Side-chain choices in a minibinder against a PucR helix-turn-helix protein

The target was a PucR C-terminal helix-turn-helix domain-containing protein from Microbispora, possibly one domain of the full protein: MDGWHVAVSCATPAAARPRAADPVLREARGTAAALPGALRLTDTGLTDTGLTDTGGGTAELSAPPLVTRWQDGVLVLLTADERMTLGAGLPYSPRAQRMSAQWTSVMGVGVGTCQAGPDGLRRTASQARAAAARATAGEVVRFDRLGVHALLAELSGSESALVAARDMLAPLERLGALSAHAVPTLKAYLDSWGSRTRAAELLSLHPNAVAHRIRRIAEALDADLSDPQTRFALQLACHVVLDHDCLPGTTTPISSS

The starting design was a minibinder of 90 residues: PSEDWSPRDRWGWRLLLILEDLLETAVRLMRRIAEEAPGEEGRASRREKRAYLRSVRRFIRGYFDVDEIENPEIKAFVKDLLRRLREVLR

This is the structural model for those sequences.
């Protein structure tokens, strides 16, 4: 099959597997038409630092998305006559996060890179599956980001890293009603480079509520959140704690075998 | 770490434990990728991880001024971690 291909793999969690009908495949087909826009596929390979994504939203596909079952999941193939790239803001753009939450309520999603020709189709499909294996439900994982993401995901499975990260964040446990939201709020704020407005969008909160939470969090940690080194340390700790709590269903619970 | 350590030293120690695990995890993952994905996508994935480890090394050098560290246990940990990073990134 000639052309340029991007594969998307949708892994169905075992607990969500349908019994009498195939609603997962039907949902994937209904969502596949929106994938180019949600992923912001572009015809360029470059996104300049500090610039907004200049792509036109939806790439021009040379055929309708192909949707098929593959192993224990669904594979979506997007094909174009020209090379496509994913938008720089995925998965962090508010639109992509909203689409991901709605689309992947029962699925983890992996996205391969754009590859040419029949061998490229095989490569992007393999990449998408590898990325999907690292995705939790409601998460979109890009293979081209697996370098750092896969590393951070495996770090979250480390007991020693988890203990250290929880110890660093332990003062947040004393924030009363805020304590359950403190780590997610801090992470959203740090990922947003200190923008209360962007963090508020991620959390579905008013910016004033984010500012109040962040002030209390910074006081509890006795931390200067404008210091780049403090931000890096706290982002890493938040990532470890939050990714551990959201590890995919491949985690084996204690059960008799 | 000891109860007598300053809050800054206790914080640094915990961060170093996380960074040590990060390094060990990166080494394991790069080895697995080299074995399981020897093509260009595997090489690109390893390059991304090495680039991330270089940024971690810069962070350690900026956060921990080795010549100014008074706590000998933290100083030794930082020196060892930087040595191991140098070997991995060679």
């Amino acid at each position: 099959m000639d052309g340029w291909h991007v594969a998307v793999s949708c892994a169905t969690p075992a607990a969500a597997r349908p019994r009498a009908a195939d609603p997962v495949l039907r949902e994937a087909r209904g969502t596949a038409a929106a994938l180019p826009g949600a992923l912001r596929l572009t015809d360029t390979g470059l996104t300049d630092t500090g610039l907004t994504d200049t792509g036109g939203g939806t790439a021009e596909l040379s055929a309708p998305p192909l949707v098929t079952r593959w192993q224990d999941g669904v594979l979506v193939l997007l094909t174009a006559d020209e090379r496509m790239t994913l938008g720089a803001g995925l998965p962090y753009s508010p639109r992509a996060q909203r689409m991901s939450a709605q689309w992947t309520s029962v699925m983890g999603v992996g996205v391969g890179t754009c590859q040419a020709g029949p061998d490229g189709l095989r490569r992007t499909a393999s990449q998408a599956r590898a990325a999907a294996a690292r995705a939790t439900a409601g998460e979109v994982v890009r293979f081209d980001r697996l370098g750092v993401h896969a590393l951070l995901a495996e770090l979250s499975g480390s007991e020693s890293a988890l203990v250290a990260a929880r110890d660093m964040l332990a003062p947040l446990e004393r924030l009363g009603a805020l304590s359950a939201h403190a780590v997610p709020t801090l992470k959203a704020y740090l990922d947003s480079w200190g923008s209360r407005t962007r963090a508020a969008e991620l959390l579905s909160l008013h910016p004033n509520a984010v500012a109040h939470r962040i002030r209390r969090i910074a006081e509890a940690l006795d931390a200067d959140l404008s210091d780049p080194q403090t931000r890096f340390a706290l982002q890493l700790a938040c990532h470890v704690v939050l990714d551990h709590d959201c590890l995919p269903g491949t985690t084996t619970p204690i059960s008799s075998s | 770490p000891s109860e007598d350590w300053s809050p800054r030293d206790r914080w640094g120690w915990r961060l170093l434990l996380i960074l040590e695990d990060l390094l060990e995890t990166a080494v394991r993952l790069m080895r697995r990728i080299a074995e399981e994905a020897p093509g260009e996508e595997g090489r690109a994935s390893r390059r991304e991880k090495r680039a991330y480890l270089r940024s971690v090394r810069r962070f350690i050098r900026g956060y921990f001024d080795v010549d100014e560290i008074e706590n000998p246990e933290i100083k030794a940990f930082v020196k060892d971690l930087l040595r191991r990073l140098r070997e991995v990134l060679r």

The site on the target was largely helical. Its nonpolar surface included V148, L151, L155, A164, M168, F232 and L236, bordered by the polar E154, S158, S160, D167 and Q229 and by a loop from D144 to G147. The binder covered it with two helices, the first making contacts from W11 to R32 and the second from E48 to Y63. Residues numbered above 90 below belong to the target, and the rest to the binder.

All structures and binding outcomes here are in silico predictions from a model's assessment of the interface, not measurements. Each design was made from the best one so far, called the reference, and compared with it.

1. E48F ranked far worse than the starting design, which remained the reference. E48, on the second helix, had rested against G147 in the target's loop, and with phenylalanine there the binder could not be placed reliably. A bulky nonpolar ring may have been a poor match for this stretch of backbone, but there were no dependable new contacts to check that against.

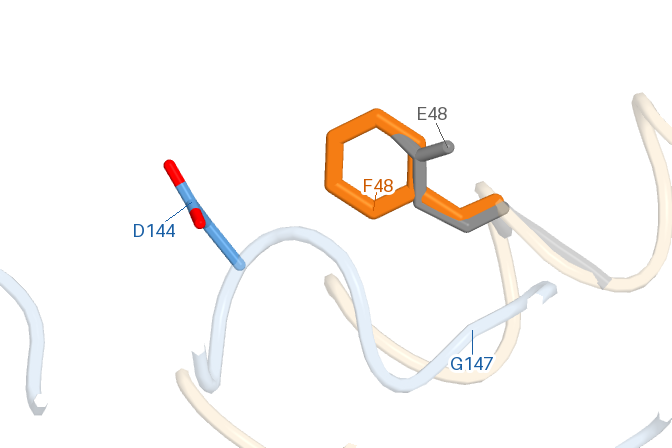
E48F is overlaid on the earlier pose near target D144 and G147, with the old side chain gray, the new one orange and target residues blue. Throughout, dashed lines are the polar contacts of just the one model drawn; the discussion ignores those that don't recur across predictions.

2. R14N+F59Y scored above the reference and replaced it. R14 had lain against target D167 and M168, whereas the shorter asparagine touched A164 and M168 and hydrogen-bonded to D167. Y59 kept the ring's contacts with Q229 and F232 and added a hydrogen bond to the Q229 backbone. Elsewhere, binder I18 reached A161 and L29 lost touch with L151. Either new hydrogen bond could have helped, and this design did not separate them.

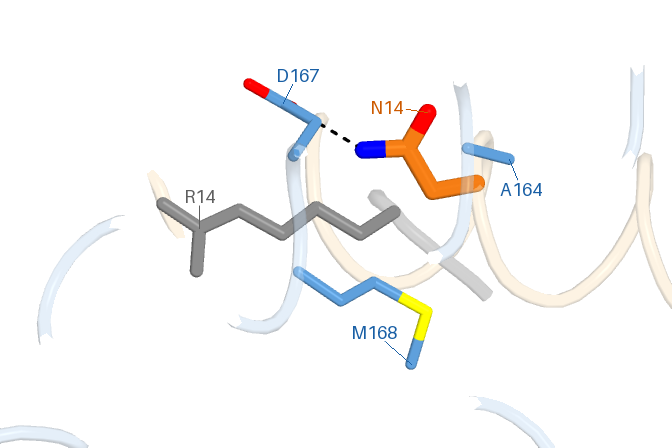
R14N is shown with target A164, D167 and M168.

3. With Y59F, the modelled interaction got weaker. Removing the hydroxyl removed the bond to the target's Q229 backbone, and the binder shifted so that the ring lay against L155, F232 and L236. Because N14 was unchanged, this reversal isolated a benefit of tyrosine, which probably helped hold the second helix in position. Y59 was retained.

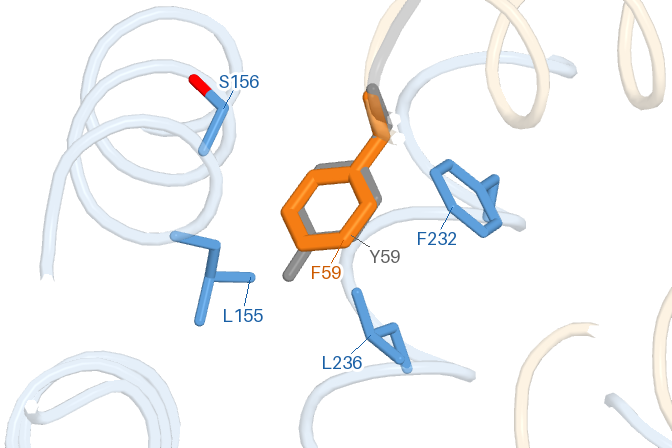
Y59F is shown in the new pose with target L155, S156, F232 and L236.

4. Y52M ranked about level with the reference and was not adopted. Methionine covered the same target residues as tyrosine, V148 and L151. This suggested that position 52 mainly supplied nonpolar surface, which a flexible chain could provide about as well as a ring.

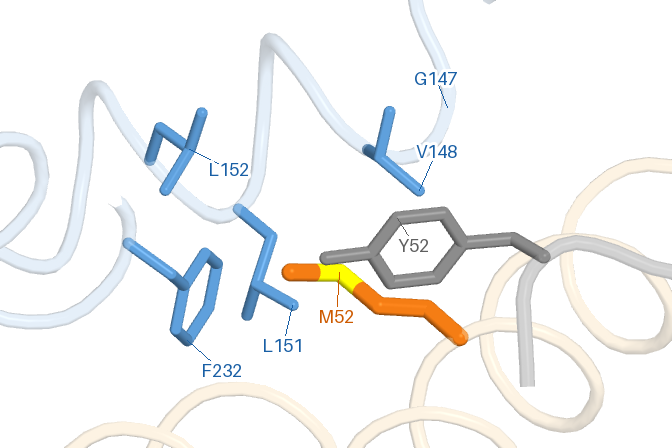
Y52M appears beside target V148, L151, L152 and F232.

5. L22F underperformed in silico, so leucine stayed. L22 had sat against target L151 and L155, while phenylalanine kept L151, gave up L155 and reached V148 and L152. Both side chains are hydrophobic, so the difference probably lay in shape, with branched leucine fitting better among the target's own leucines.

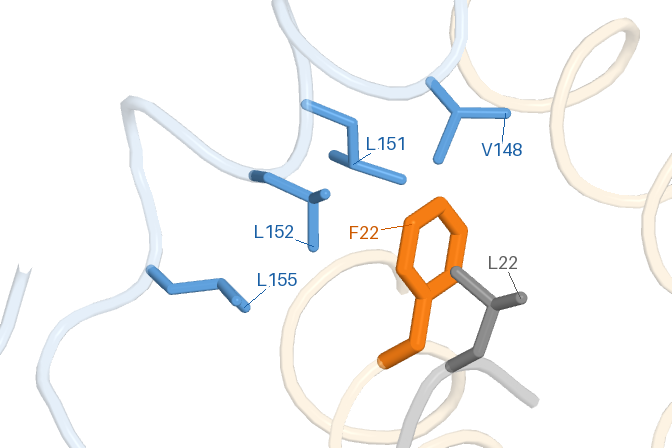
L22F is shown among target V148, L151, L152 and L155.

6. R28K+Y63N scored far below the reference, and neither mutation was kept. Binder R28 had made no consistent contact with the target, whereas Y63 had leaned on Q229. The variant gave no trustworthy bound arrangement. Loss of the ring at 63 seemed a likelier cause than the conservative change at 28, although neither was tested alone.

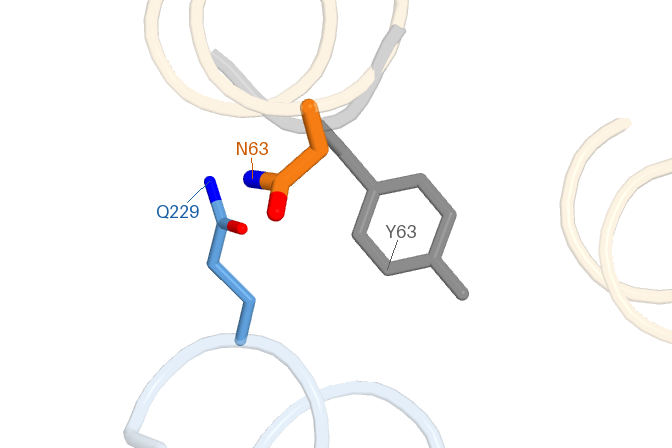
Y63N is overlaid on the earlier pose beside target Q229.

7. For E36H+Y52R, the modelled interaction became far weaker, and the pair was dropped. Binder E36 had lacked a regular partner on the target, Y52 had covered V148 and L151, and the variant's placement was too uncertain to interpret. A charged arginine on that nonpolar patch would plausibly be costly where methionine was tolerated, but a contribution from E36H could not be excluded.

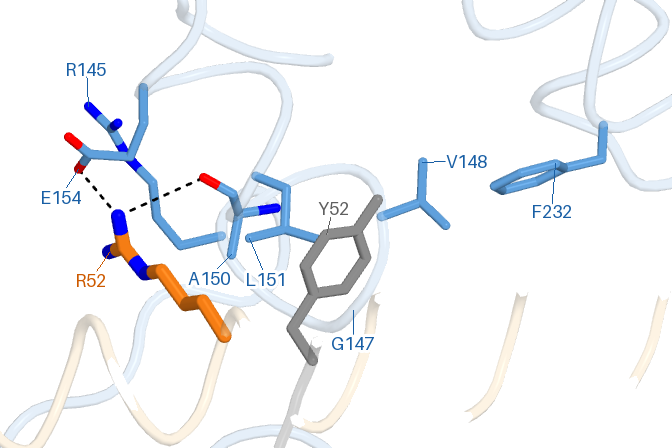
Y52R is shown with nearby target residues, including V148, L151, E154 and F232.

8. L17A ranked far worse and was discarded. Leucine had packed against target A164, which alanine only grazed. The binder shifted: L15 gained F232, but W11 lost L234, L22 lost L151 and Y59 lost its bond to the Q229 backbone. The larger side chain apparently helped set the position of the whole binder, despite its modest direct contact.

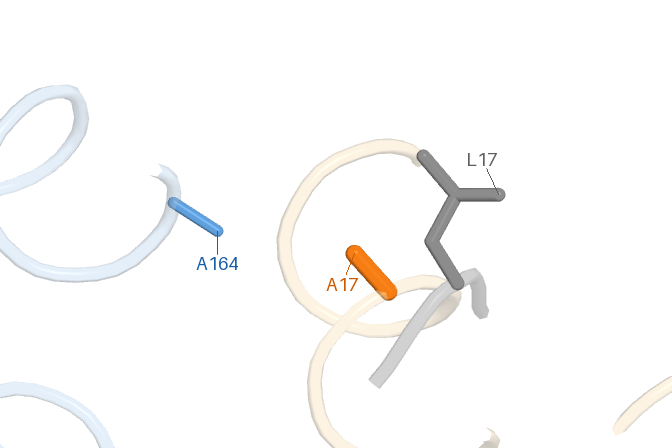
L17A is shown opposite target A164.

9. D21Q outperformed the reference in silico and was carried forward with N14 and Y59. Aspartate had hydrogen-bonded to target S158, S160 and the backbone of A161. Glutamine kept the serine bonds and the packing against S158 and A161, but lost the backbone bond, so the contacts alone did not explain the gain. One possibility was that a neutral amide cost less to withdraw from water than a charged carboxylate.

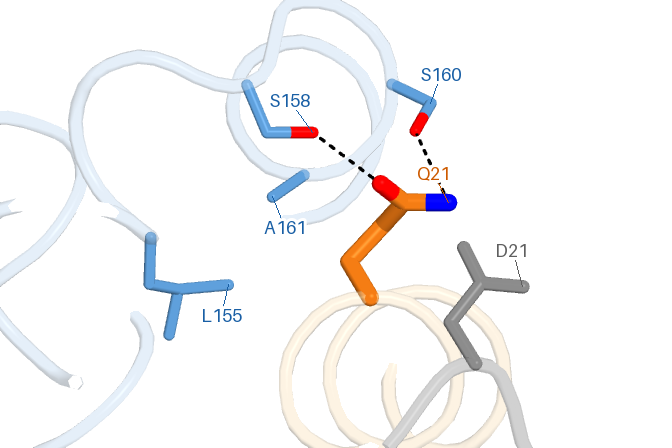
D21Q appears with target L155, S158, S160 and A161.

10. K49I strengthened the modelled interaction, and this design became the reference. In the preceding reference, lysine had only brushed target L146, G147 and L151, whereas isoleucine settled against G147. Glycine leaves the backbone accessible, and a compact nonpolar side chain may have rested on it more steadily than a long, mobile, charged one.

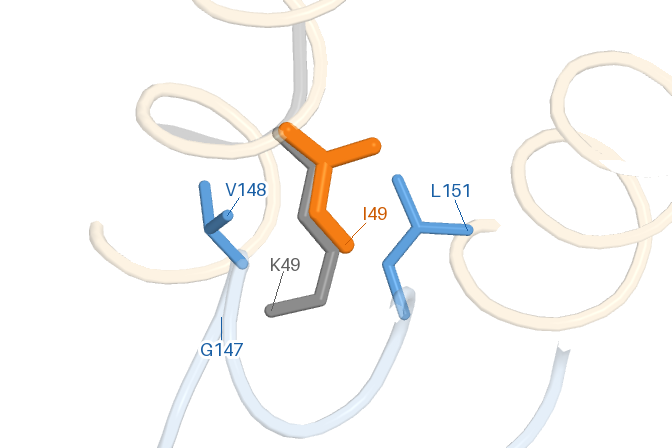
K49I is shown in the new pose with target G147, V148 and L151.

11. L22Y scored far below the reference and was not kept. Tyrosine preserved leucine's contacts with target L151 and L155 and added L236, while binder Q21 stopped packing against S158. The ring probably crowded the site, as phenylalanine may have done, with the further cost of a hydroxyl in nonpolar surroundings.

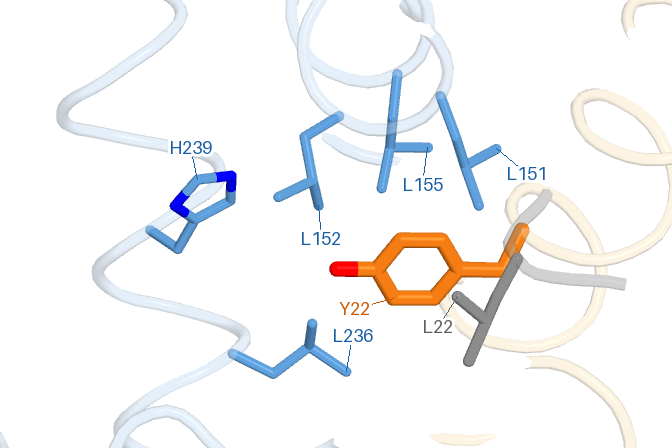
L22Y is shown among target L151, L152, L155, L236 and H239.

12. L22W underperformed by a wide margin in silico, leaving leucine in place. Tryptophan touched target L152, F232 and L236 in addition to L151 and L155. Binder S45 gained a hydrogen bond to the D144 backbone, but Y52 lost its contact with L151. All the aromatics tried at 22 had thus ranked below leucine, suggesting that touching more of the target did not make up for a poorer fit.

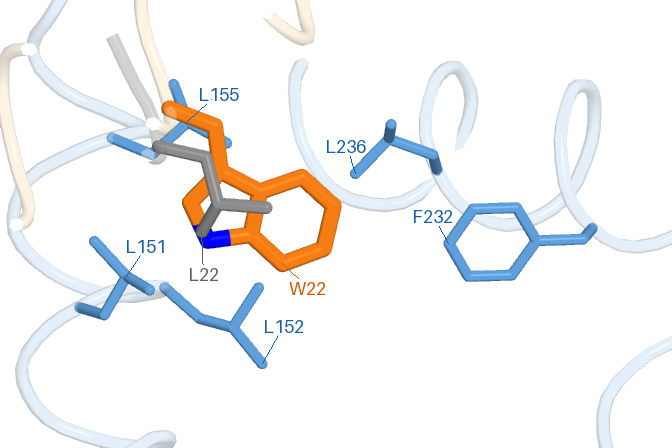
L22W appears with target L151, L152, L155, F232 and L236.

13. I49Y ranked worse, and the reference kept isoleucine. Beyond the existing contact with target G147, tyrosine hydrogen-bonded to that residue's backbone and reached V148 and L151. Binder L29 meanwhile exchanged A150 for E154. These contacts gave no clear reason for the decline, though the ring may have been too large to sit comfortably by the loop.

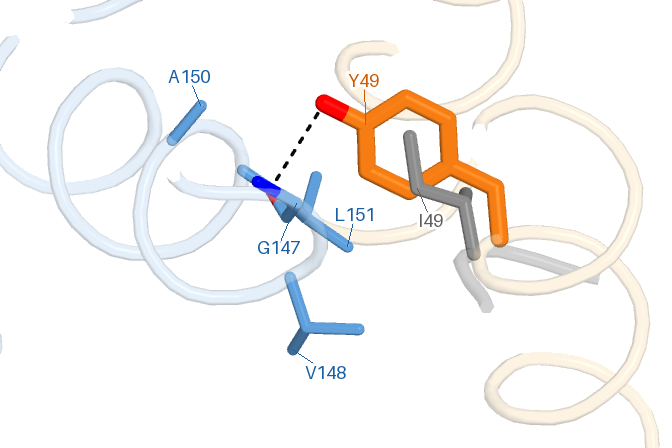
I49Y is shown beside target G147, V148, A150 and L151.

14. Y52F left the modelled interaction essentially unchanged, so Y52 remained. Phenylalanine kept target V148 and L151 and also touched L152. Together with the methionine result, this indicated that the hydroxyl was dispensable at 52. At 59, where it had a backbone partner, the same substitution had been costly.

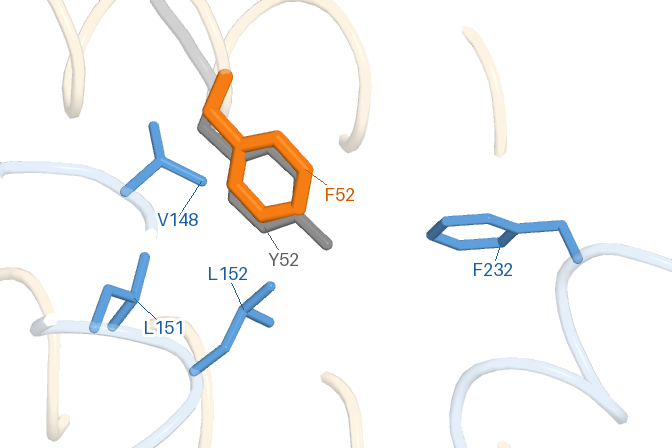
Y52F is shown with target V148, L151, L152 and F232.

15. I33Y scored about the same as the reference and was not carried forward. Isoleucine had made no persistent target contact, and tyrosine only skimmed L146, G147 and A150. The position seemed too peripheral for the extra bulk to matter.

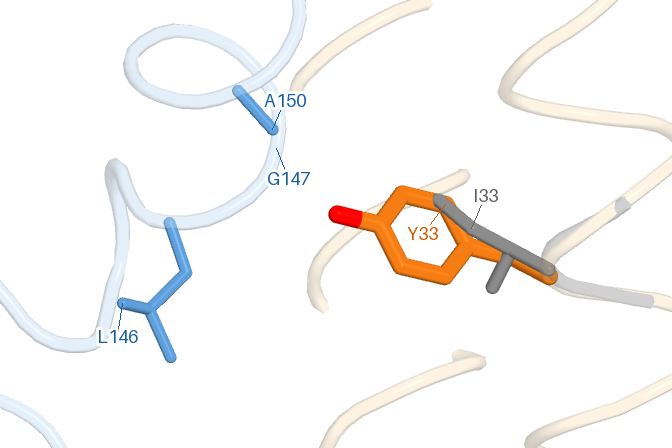
I33Y is shown in the new pose near target L146, G147 and A150.

16. T25N+E41Y weakened the modelled interaction, and the reference stood. T25 had packed against target L151 and E154, with which asparagine made only glancing contact. E41 had formed a salt bridge with target R145, whereas tyrosine lay against target Y92 and the binder shifted. Looser packing at 25, the lost charge pair at 41, or both could have been responsible.

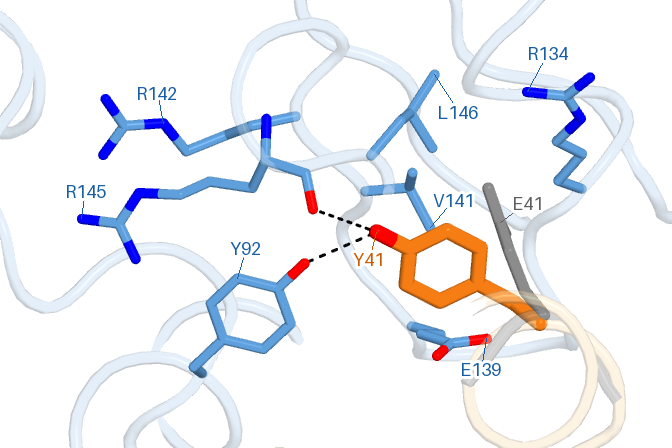
E41Y is shown in the new pose with target residues including Y92, R142, R145 and L146.

17. I18Y ranked far worse and was set aside. Isoleucine had fitted against target A164, A165 and L236, while tyrosine kept only L236 of these and reached A161 and V240. Binder N14 lost its packing against A164 and M168, and L17 also lost A164. The larger ring probably wedged this part of the first helix away from the target.

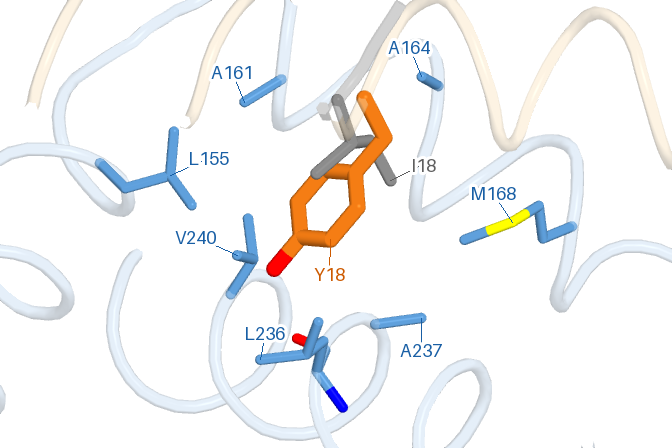
I18Y appears among target residues including A161, A164, M168, L236 and V240.

The best design overall was design 10, which carried R14N+D21Q+K49I+F59Y, had a confidently predicted interface and ranked far better than the start: PSEDWSPRDRWGWNLLLILEQLLETAVRLMRRIAEEAPGEEGRASRREIRAYLRSVRRYIRGYFDVDEIENPEIKAFVKDLLRRLREVLR

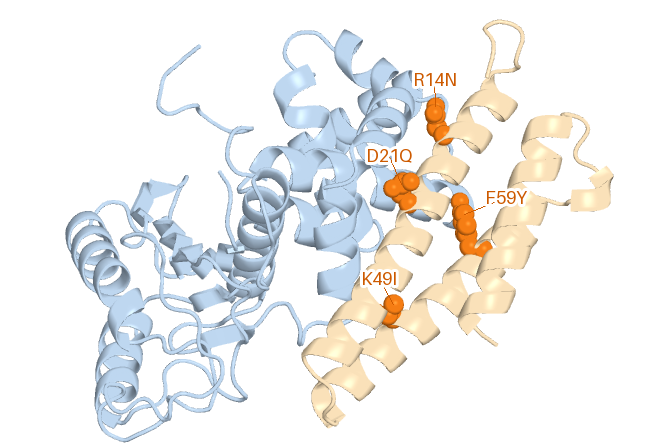
The final complex is shown with the target pale blue, the binder pale orange and the side chains that differ from the start as orange spheres.

Against this target, the predictions favored a closely fitted aliphatic core on the binder's first helix: L17 against target A164, I18 against A164, A165 and L236, and L22 against L151 and L155. On the second helix, position 52 needed a sizeable hydrophobic side chain over V148 and L151, with tyrosine, phenylalanine and methionine about equal. Isoleucine was the best residue tried at 49, beside G147.

Around that core, the predictions favored glutamine at 21 facing target S158 and S160, and tyrosine at 59 bonding to the Q229 backbone. N14, T25, Y63 and the E41 salt bridge to R145 also belonged to the best interface, but those positions were only changed in paired mutations. W11, L15, A26, L29, G62 and the R32 salt bridge to E154 made contacts whose importance went untested.

The changes to avoid, on these predictions, were aromatic rings at 22, tyrosine at 18 or 49, phenylalanine in place of E48, shortening L17 to alanine and, probably, a charge at 52. Side chains that matched the available space and polarity were favored over larger ones that simply reached more of the target.